# Reading a minibinder interface with ribosomal protein bS6

A loop tyrosine is the landmark of this site on small ribosomal subunit protein bS6 from Caldilineaceae. Beside its loop, the target's strands present a mix of hydrophobic and charged side chains. The binder is a helical minibinder of 65 residues. All structures and binding changes here come from a computer model judging predicted interfaces, and none is measured.

Target sequence: MEGAEAREYELVYILQPELNDDSINSFDTRLCDAIAAQGGADIVTEAWGKRNLAYPIKRYFEGYYILHRFQMPSNGTEEVERVLRFSEDVVRYLLMRSED

Starting binder: MSKEREKEIKKLVKEAAKVMRKNAPDLSEEELRIEFKLIVKDFGIDAELFLKKAIKFYKEAKAAQ

Computed backbone of the complex, before any changes:
């Protein structure tokens, strides 16, 4: 290990509602690959599907909700957030340590 | 925390809970915590205080139906 201790993380992200299943799966695979590349492990996924946004953001009133719980060294968070930040399809995301 | 900041947080909590009740009336406890954590990131507020108050007001609005 690169000296950083693994932590439990919770990631929720919302994809814009016009994506088809292939695009959703492709992005999620790329995201999970990035998590693994940062030393992430034990990824548990909950795909909530297309839902109304509880708190609408910008022009979006619905989106695809995906949740991941995983363990990863804390120095990996910057790269995971970079993948989310630079995607045009990600409406909103939150990466945080579990139940803090 | 000052009284002014506490009043501001309380107002934001009430507004957020009201909006979420309108758009997502049947959220579970886990779903509520996730949705409010997303809001906390946007507002930059003490998450623990906000979550306690927001969940309380959301439940009160549901019970008032």
């Amino acid at each position: 290990m690169e000296g950083a201790e693994a932590r439990e993380y919770e990631l929720v992200y919302i994809l814009q509602p016009e994506l088809n299943d292939d695009s959703i799966n492709s992005f999620d695979t790329r995201l999970c690959d990035a998590i693994a590349a940062q030393g992430g492990a034990d990824i548990v996924t909950e795909a909530w599907g297309k839902r109304n946004l509880a708190y609408p953001i910008k022009r979006y009133f619905e989106g695809y909700y995906i949740l991941h719980r995983f363990q990863m060294p804390s120095n990996g968070t910057e790269e995971v957030e970079r993948v989310l930040r630079f995607s045009e399809d990600v409406v909103r995301y939150l990466l945080m340590r579990s139940e803090d | 925390m000052s009284k002014e900041r506490e009043k501001e947080i309380k107002k934001l909590v009430k507004e957020a809970a009201k909006v979420m009740r309108k758009n997502a009336p049947d959220l579970s406890e886990e779903e509520l915590r996730i949705e409010f954590k997303l809001i906390v990131k946007d507002f930059g507020i003490d998450a623990e205080l906000f979550l306690k108050k927001a969940i309380k007001f959301y439940k009160e609005a549901k019970a008032a139906q």

At the start, the binder's first helix lies against target loop residues A54, Y55 and P56. Its second helix meets the same loop and crosses the strands over target V12, W48, R92 and L94. Target residues are always labelled as such, and all others belong to the binder. Each mutant is made from the current lead, the best design so far, and compared with it.

## Mutant 1

Q: After N23L, L27I and E31K, how well does this binder bind?

A: Probably less well than before, so the starting design remains the current lead. N23 in the first helix hydrogen-bonds to the backbone of target A54, which a leucine side chain cannot do. Loop residue L27 only grazes the target. E31 in the second helix rests on target W48 and pairs with target R51, where lysine would bring a like charge. The mutant cannot be placed reliably, and no substitution can be blamed alone.

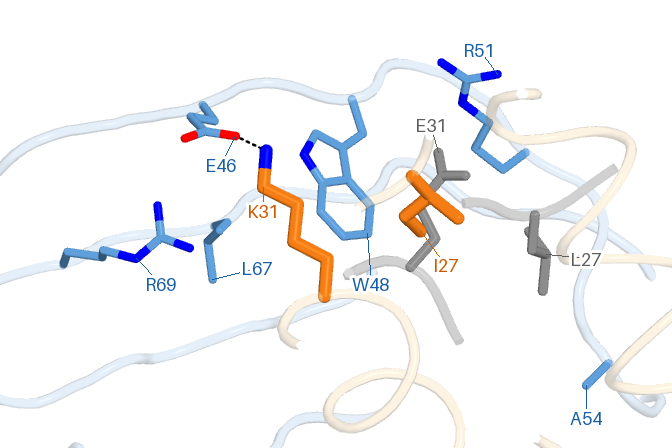
E31K and L27I near target W48, R51 and A54, with old side chains in gray, new ones in orange and target residues in blue. In every panel, a dashed line is a polar contact in that particular model; the discussion ignores those that don't recur across predictions.

## Mutant 2

Q: Would A16I hurt how this binder sticks to the target?

A: No, the prediction is for no real effect, and the substitution is not kept. A16, in the first helix, just brushes target Y55. Isoleucine could reach farther, but the mutant's position on the target is too uncertain to tell whether it does.

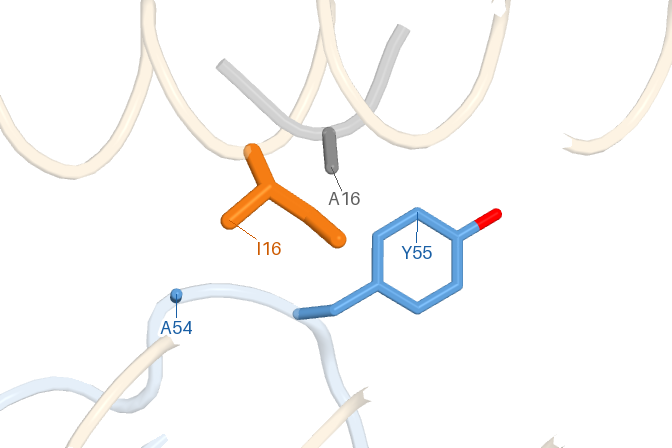
A16I beside target A54 and Y55.

## Mutant 3

Q: In which direction do N23S, E31R and L38F shift affinity for the target?

A: Downward; affinity is predicted to drop, and the current lead stays. Serine may be too short for the hydrogen bond from N23 to target A54, and arginine replaces the acid that pairs with target R51. L38, in the second helix, sits against target V12 and R92, where a ring might crowd. Without a dependable structure, these remain possibilities.

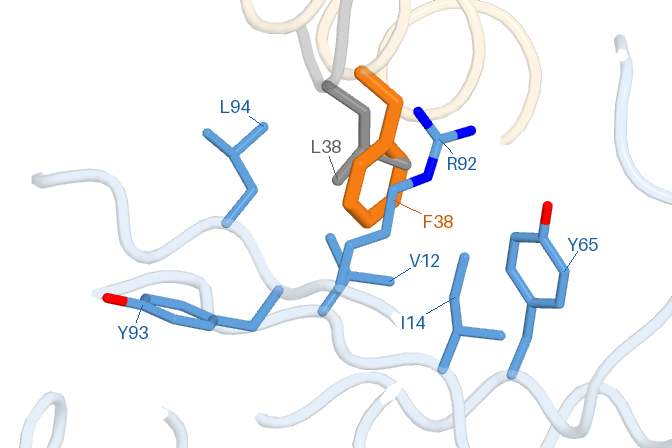
L38F among target V12, R92, Y93 and L94.

## Mutant 4

Q: How well does the binder bind after E30Q?

A: About as well as before, by prediction, so E30 stays. This second-helix glutamate forms a salt bridge with target R69 but also lies near the acidic target E10 and E46. Glutamine only skims target E46, W48 and R69. Removing the charge plausibly gives up attraction and repulsion in similar measure.

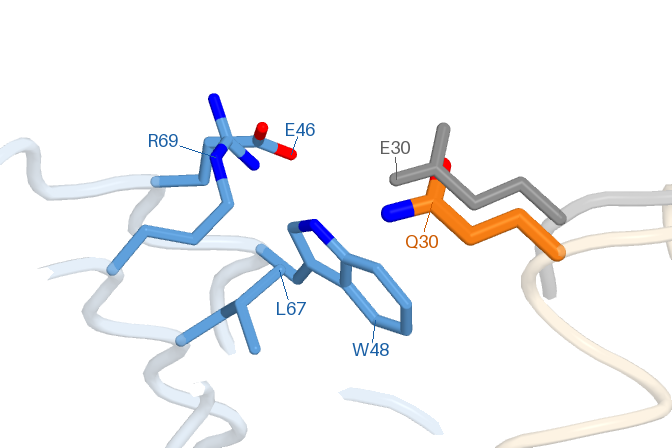
E30Q near target E46, W48 and R69.

## Mutant 5

Q: Would E35L hurt the binder's hold on the target?

A: Yes, it is predicted to hurt, and it is dropped. E35, in the second helix, lies against target A54 and Y65 and hydrogen-bonds to that tyrosine. Leucine has no polar group to keep the bond, a likely cause of the loss, although the mutant has no trustworthy placement.

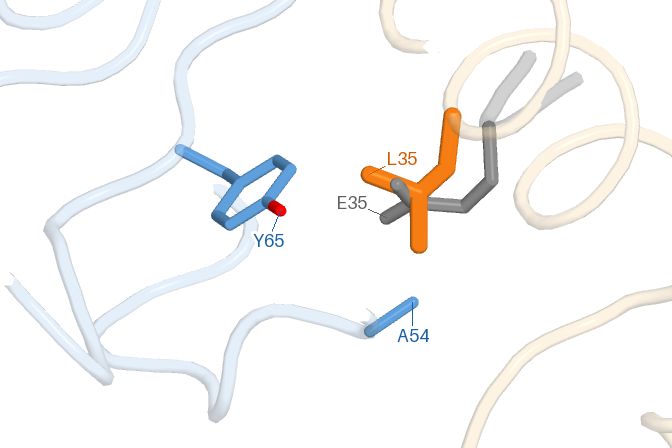
E35L with target A54 and Y65.

## Mutant 6

Q: Which way do K10E, A16I and K37R move affinity?

A: Upward; predicted affinity rises greatly, and this mutant becomes the current lead with all three substitutions. I16 now presses against target Y55, which alanine hardly reaches. R37, in the second helix, lies on target M96 as the lysine does, while position 10 in the first helix makes no lasting contact in either form. Elsewhere, I39 gains contact with target A54, and L38 loses a backbone hydrogen bond to target R92.

Fuller hydrophobic cover of the target loop is an appealing explanation. However, A16I alone changes little in mutant 2, so the credit belongs to the combination.

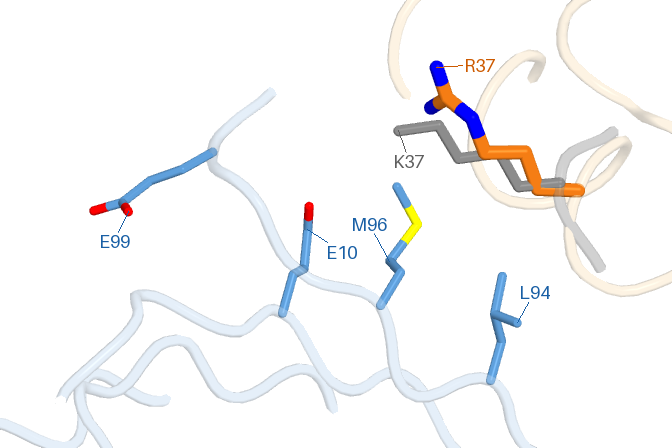
K37R near target L94 and M96.

## Mutant 7

Q: After V19F, how well does this binder bind?

A: Far less well, the model predicts, so valine stays. V19, in the first helix, rests on target Y55. Phenylalanine touches both target Y55 and P56, but I16 loses target Y55, N23 loses target P56, and L38 loses target L94 while regaining its backbone bond to target R92. E30 also comes near the like charge of target E46. The ring seems to win its extra contact by unsettling its neighbours.

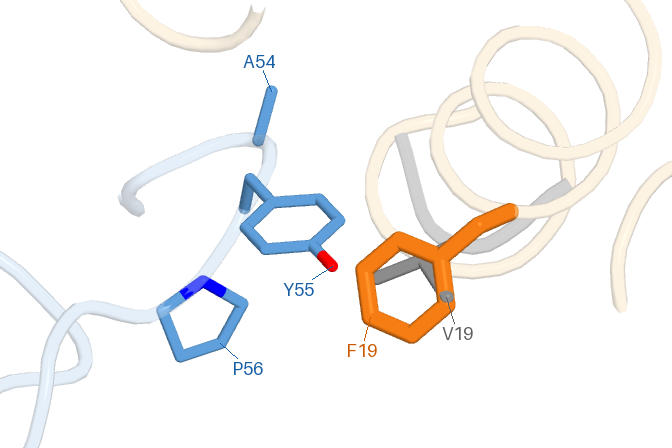
V19F beside target A54, Y55 and P56.

## Mutant 8

Q: Would R21V hurt how this binder sticks?

A: No, it is actually expected to help, and V21 joins the current lead. Neither arginine nor valine at this first-helix position stays in touch with the target. The only new contact is elsewhere, between R37 and target L94. The effect may be indirect, and the contacts do not explain how it arises.

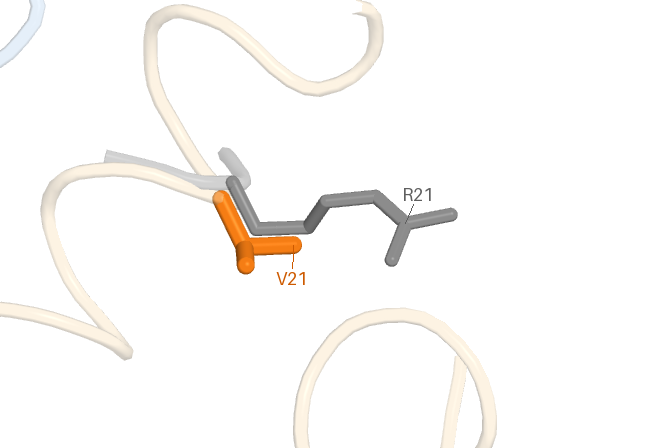
R21V, with no target residue near enough to draw.

## Mutant 9

Q: In which direction do V19L, N23D and L38H shift affinity?

A: Downward; predicted affinity drops steeply, and none is kept. In the current lead, L38 nestles among target V12, R92, Y93 and L94, a largely nonpolar contact that may suit histidine poorly. Leucine at 19 adds bulk beside target Y55, and aspartate lacks the amide donor that N23 can offer the backbone of target A54. No reliable complex emerges, and the effects cannot be separated.

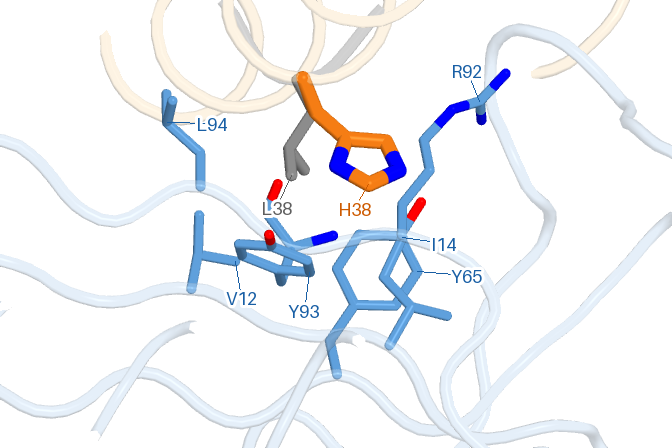
L38H, with the mutant laid onto the earlier design's pose, among target V12, R92, Y93 and L94.

## Mutant 10

Q: How well does the binder bind after D42W?

A: Probably less well than before, so aspartate stays. D42, in the second helix, forms a salt bridge with target R92. Tryptophan trades it for contact with target I57, and I39 slips off target A54. The new hydrophobic contact apparently does not repay these losses.

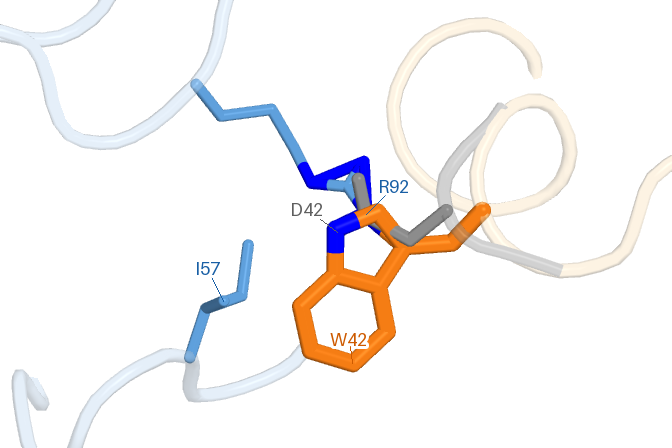
D42W near target I57 and R92.

## Mutant 11

Q: Would A63E hurt the binder's grip?

A: No, no real effect is expected, and the current lead is unchanged. Position 63 lies near the end of the third helix, where neither alanine nor glutamate holds a contact with the target. The added charge presumably meets only solvent.

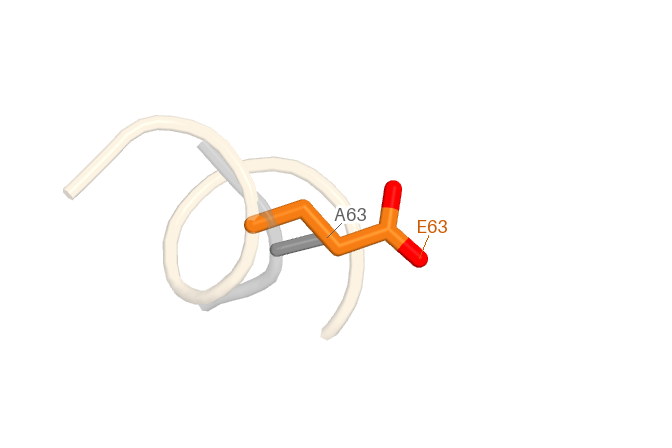
A63E, with no target residue within drawing range.

## Mutant 12

Q: Which way do V19A, A24S and R37E move affinity?

A: Downward; computed affinity falls sharply, and the mutant is set aside. Alanine offers target Y55 less surface than V19 does. Serine adds a polar group where loop residue A24 meets target A54. Glutamate shortens the side chain that lies across target L94 and M96, and reverses its charge. Any of these could matter, and the mutant's binding geometry is unresolved.

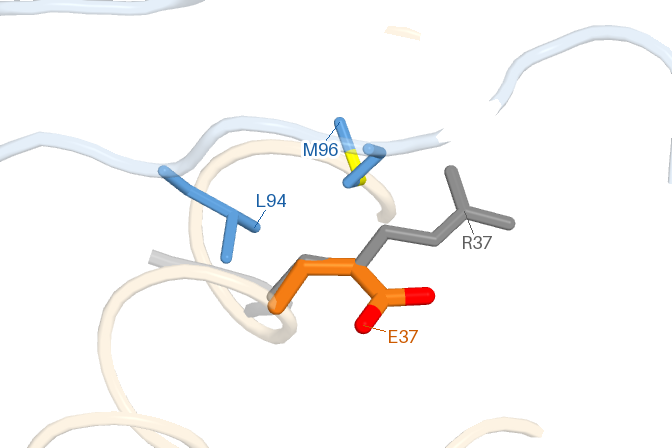
R37E beside target L94 and M96.

## Mutant 13

Q: After I34M, R37A and L38G, how well does this binder bind?

A: Much less well, by prediction, so the current lead stands. I34 covers target V12 and W48, while R37 and L38 extend the second helix's packing across target L94 and its neighbours. Alanine and glycine strip away much of that surface, glycine can destabilize a helix, and methionine is more flexible than isoleucine. Lost packing is a reasonable inference, though there is no firm structure to check it against.

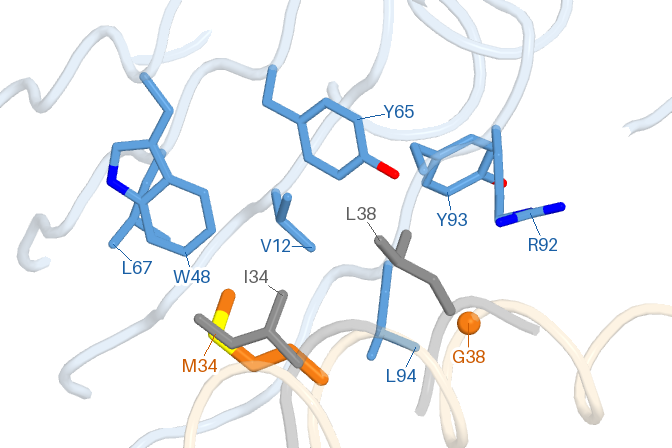
L38G and I34M near target V12, W48, R92 and L94.

## Mutant 14

Q: Would D42F hurt how this binder sticks to the target?

A: Yes, it is predicted to hurt, and D42 is retained. Phenylalanine gives up the salt bridge with target R92 and finds no stable partner. Together with D42W, this suggests that charge pairing is worth more here than aromatic surface.

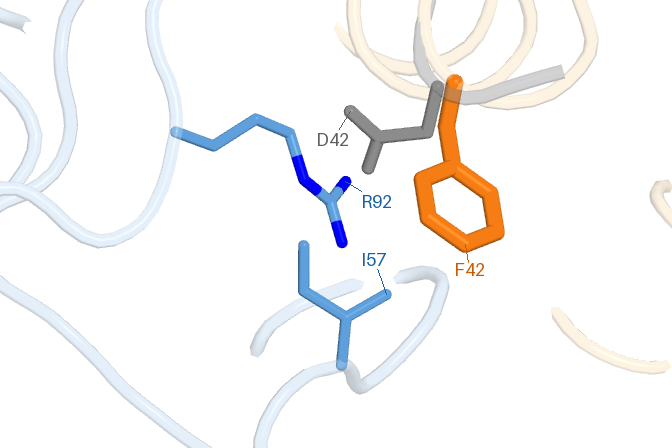
D42F with target I57 and R92.

## Mutant 15

Q: In which direction do M20F, R37I and K41F shift affinity?

A: Downward; modelled affinity drops a long way, and none is carried forward. In the first helix, F20 keeps methionine's contact with target A54 and adds target Y55. I37 holds target M96 but lets go of target L94. In the second helix, F41 leans on target L94 in place of lysine's hydrogen bond to the backbone of target Y93.

Elsewhere, R33 pairs with target E10 and I34 reaches target L67, but I16, L38 and I39 lose target Y55, L94 and A54, respectively. As with V19F, new contacts appear to come at the expense of a better existing fit.

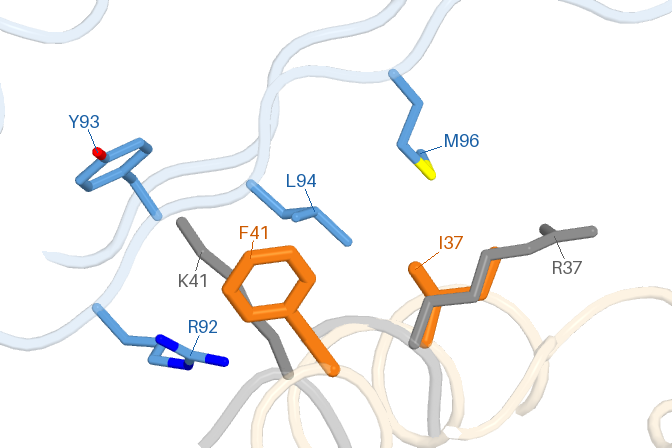
R37I and K41F near target Y93, L94 and M96.

## Mutant 16

Q: How well does the binder bind after E35W, I39Y and D42E?

A: It is expected to bind far less well, and the current lead stays. Tryptophan removes the carboxylate that bonds to target Y65. Tyrosine puts a large ring where I39, in the second helix, fits against target A54 and Y55. Glutamate keeps the charge facing target R92 but lengthens its reach. Crowding near the target loop is plausible, but the model settles on no clear arrangement and no substitution is isolated.

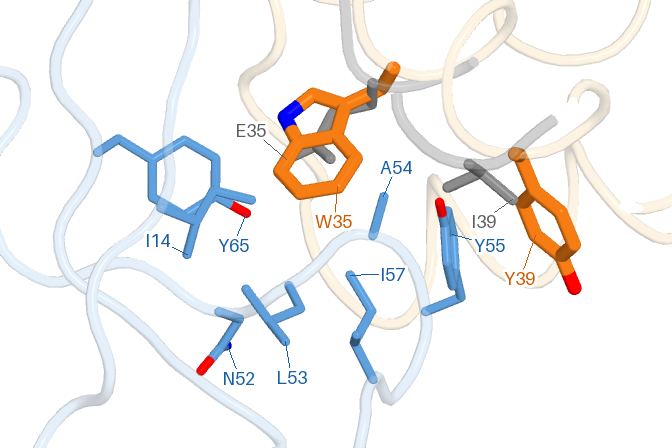
E35W and I39Y among target A54, Y55 and Y65.

## Mutant 17

Q: Would I39R hurt the binder's hold?

A: Yes, it is predicted to hurt badly, so isoleucine stays. Arginine still lies against target Y55 and even hydrogen-bonds to it, but no longer meets target A54. F43 also loses target Y55, and L38 exchanges contact with target L94 for a backbone bond to target R92. The new hydrogen bonds seem a poor trade for compact hydrophobic packing.

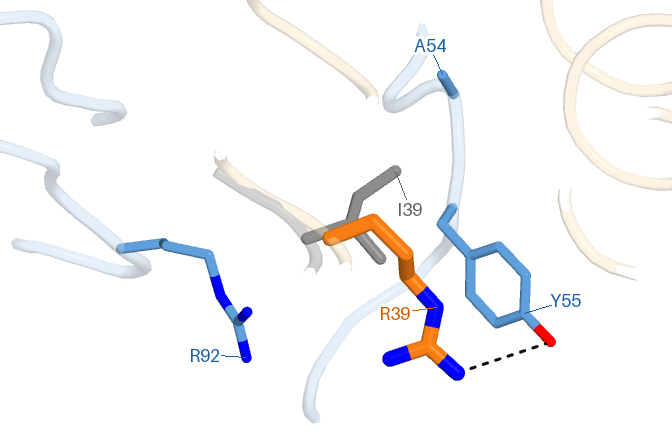
I39R near target A54, Y55 and R92.

## Mutant 18

Q: Which way does E30R move affinity for the target?

A: Upward; affinity is predicted to rise, and R30 enters the current lead. Glutamate here pairs with target R69 but sits near the like charge of target E46. Arginine gives up that pairing and forms a salt bridge with target E46 instead. Since neutral glutamine makes little difference in mutant 4, the gain probably comes from turning a repulsion into an attraction.

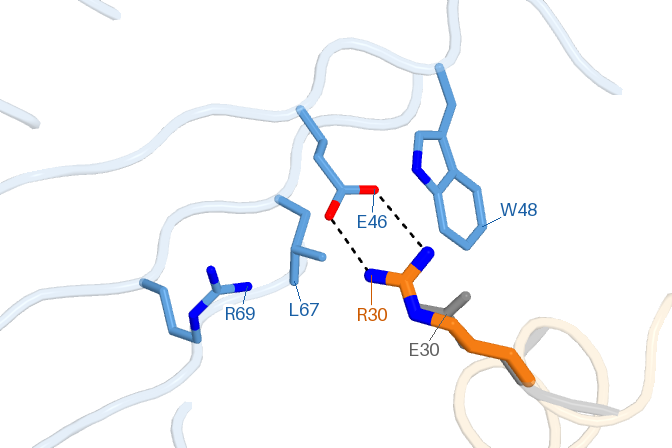
E30R near target E46, W48 and R69.

## Mutant 19

Q: After F50W, how well does this binder bind?

A: About as well as before, the model predicts, and the substitution is not adopted. Position 50 is in the third helix, and neither ring engages the target consistently, which fits an unchanged outcome.

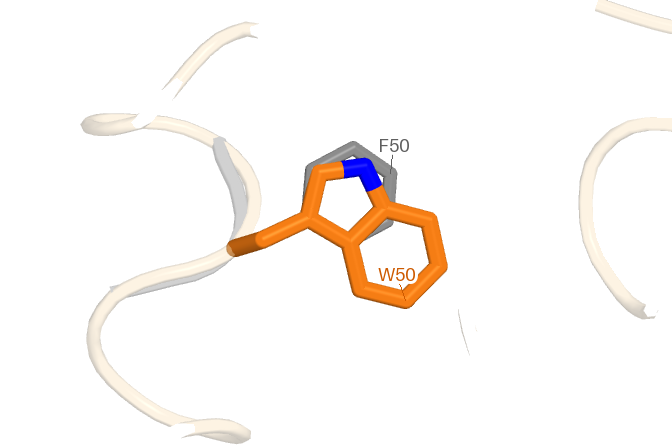
F50W, with no target residue close enough to show.

## What the target wants

The best design overall is mutant 18, which carries K10E, A16I, R21V, E30R and K37R. It is predicted to bind far better than the start, and its interface is modelled with confidence.

Final binder: MSKEREKEIEKLVKEIAKVMVKNAPDLSERELRIEFRLIVKDFGIDAELFLKKAIKFYKEAKAAQ

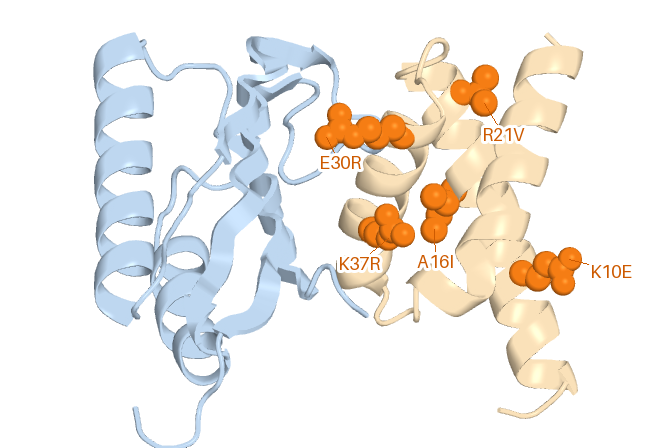
The whole final complex, with the target in pale blue, the binder in pale orange and the side chains that differ from the start as orange spheres.

Around target A54 and Y55, the predictions favor a closely fitted hydrophobic cover made of I16, V19, M20, A24, I39 and F43, with N23 hydrogen-bonding to the target loop's backbone. Single substitutions support compact, branched side chains at 19 and 39. Across the strands, the favored design places I34 and L38 on target V12, lays the long R37 over target L94 and M96, and bonds K41 to the backbone of target Y93. Support for those four positions comes only from combined substitutions.

The predictions also favor matched polar partners: a positive residue at 30 for target E46, a hydrogen-bonding glutamate at 35 for target Y65, and aspartate at 42 for target R92. With less certainty, they favor an acid at 31 for target R51. They disfavor an aromatic ring at 19, a long charged side chain at 39, stripping side chains from the second helix, and trading the polar contacts at 35 or 42 for hydrophobic bulk. The substitutions tried in the third helix make little predicted difference.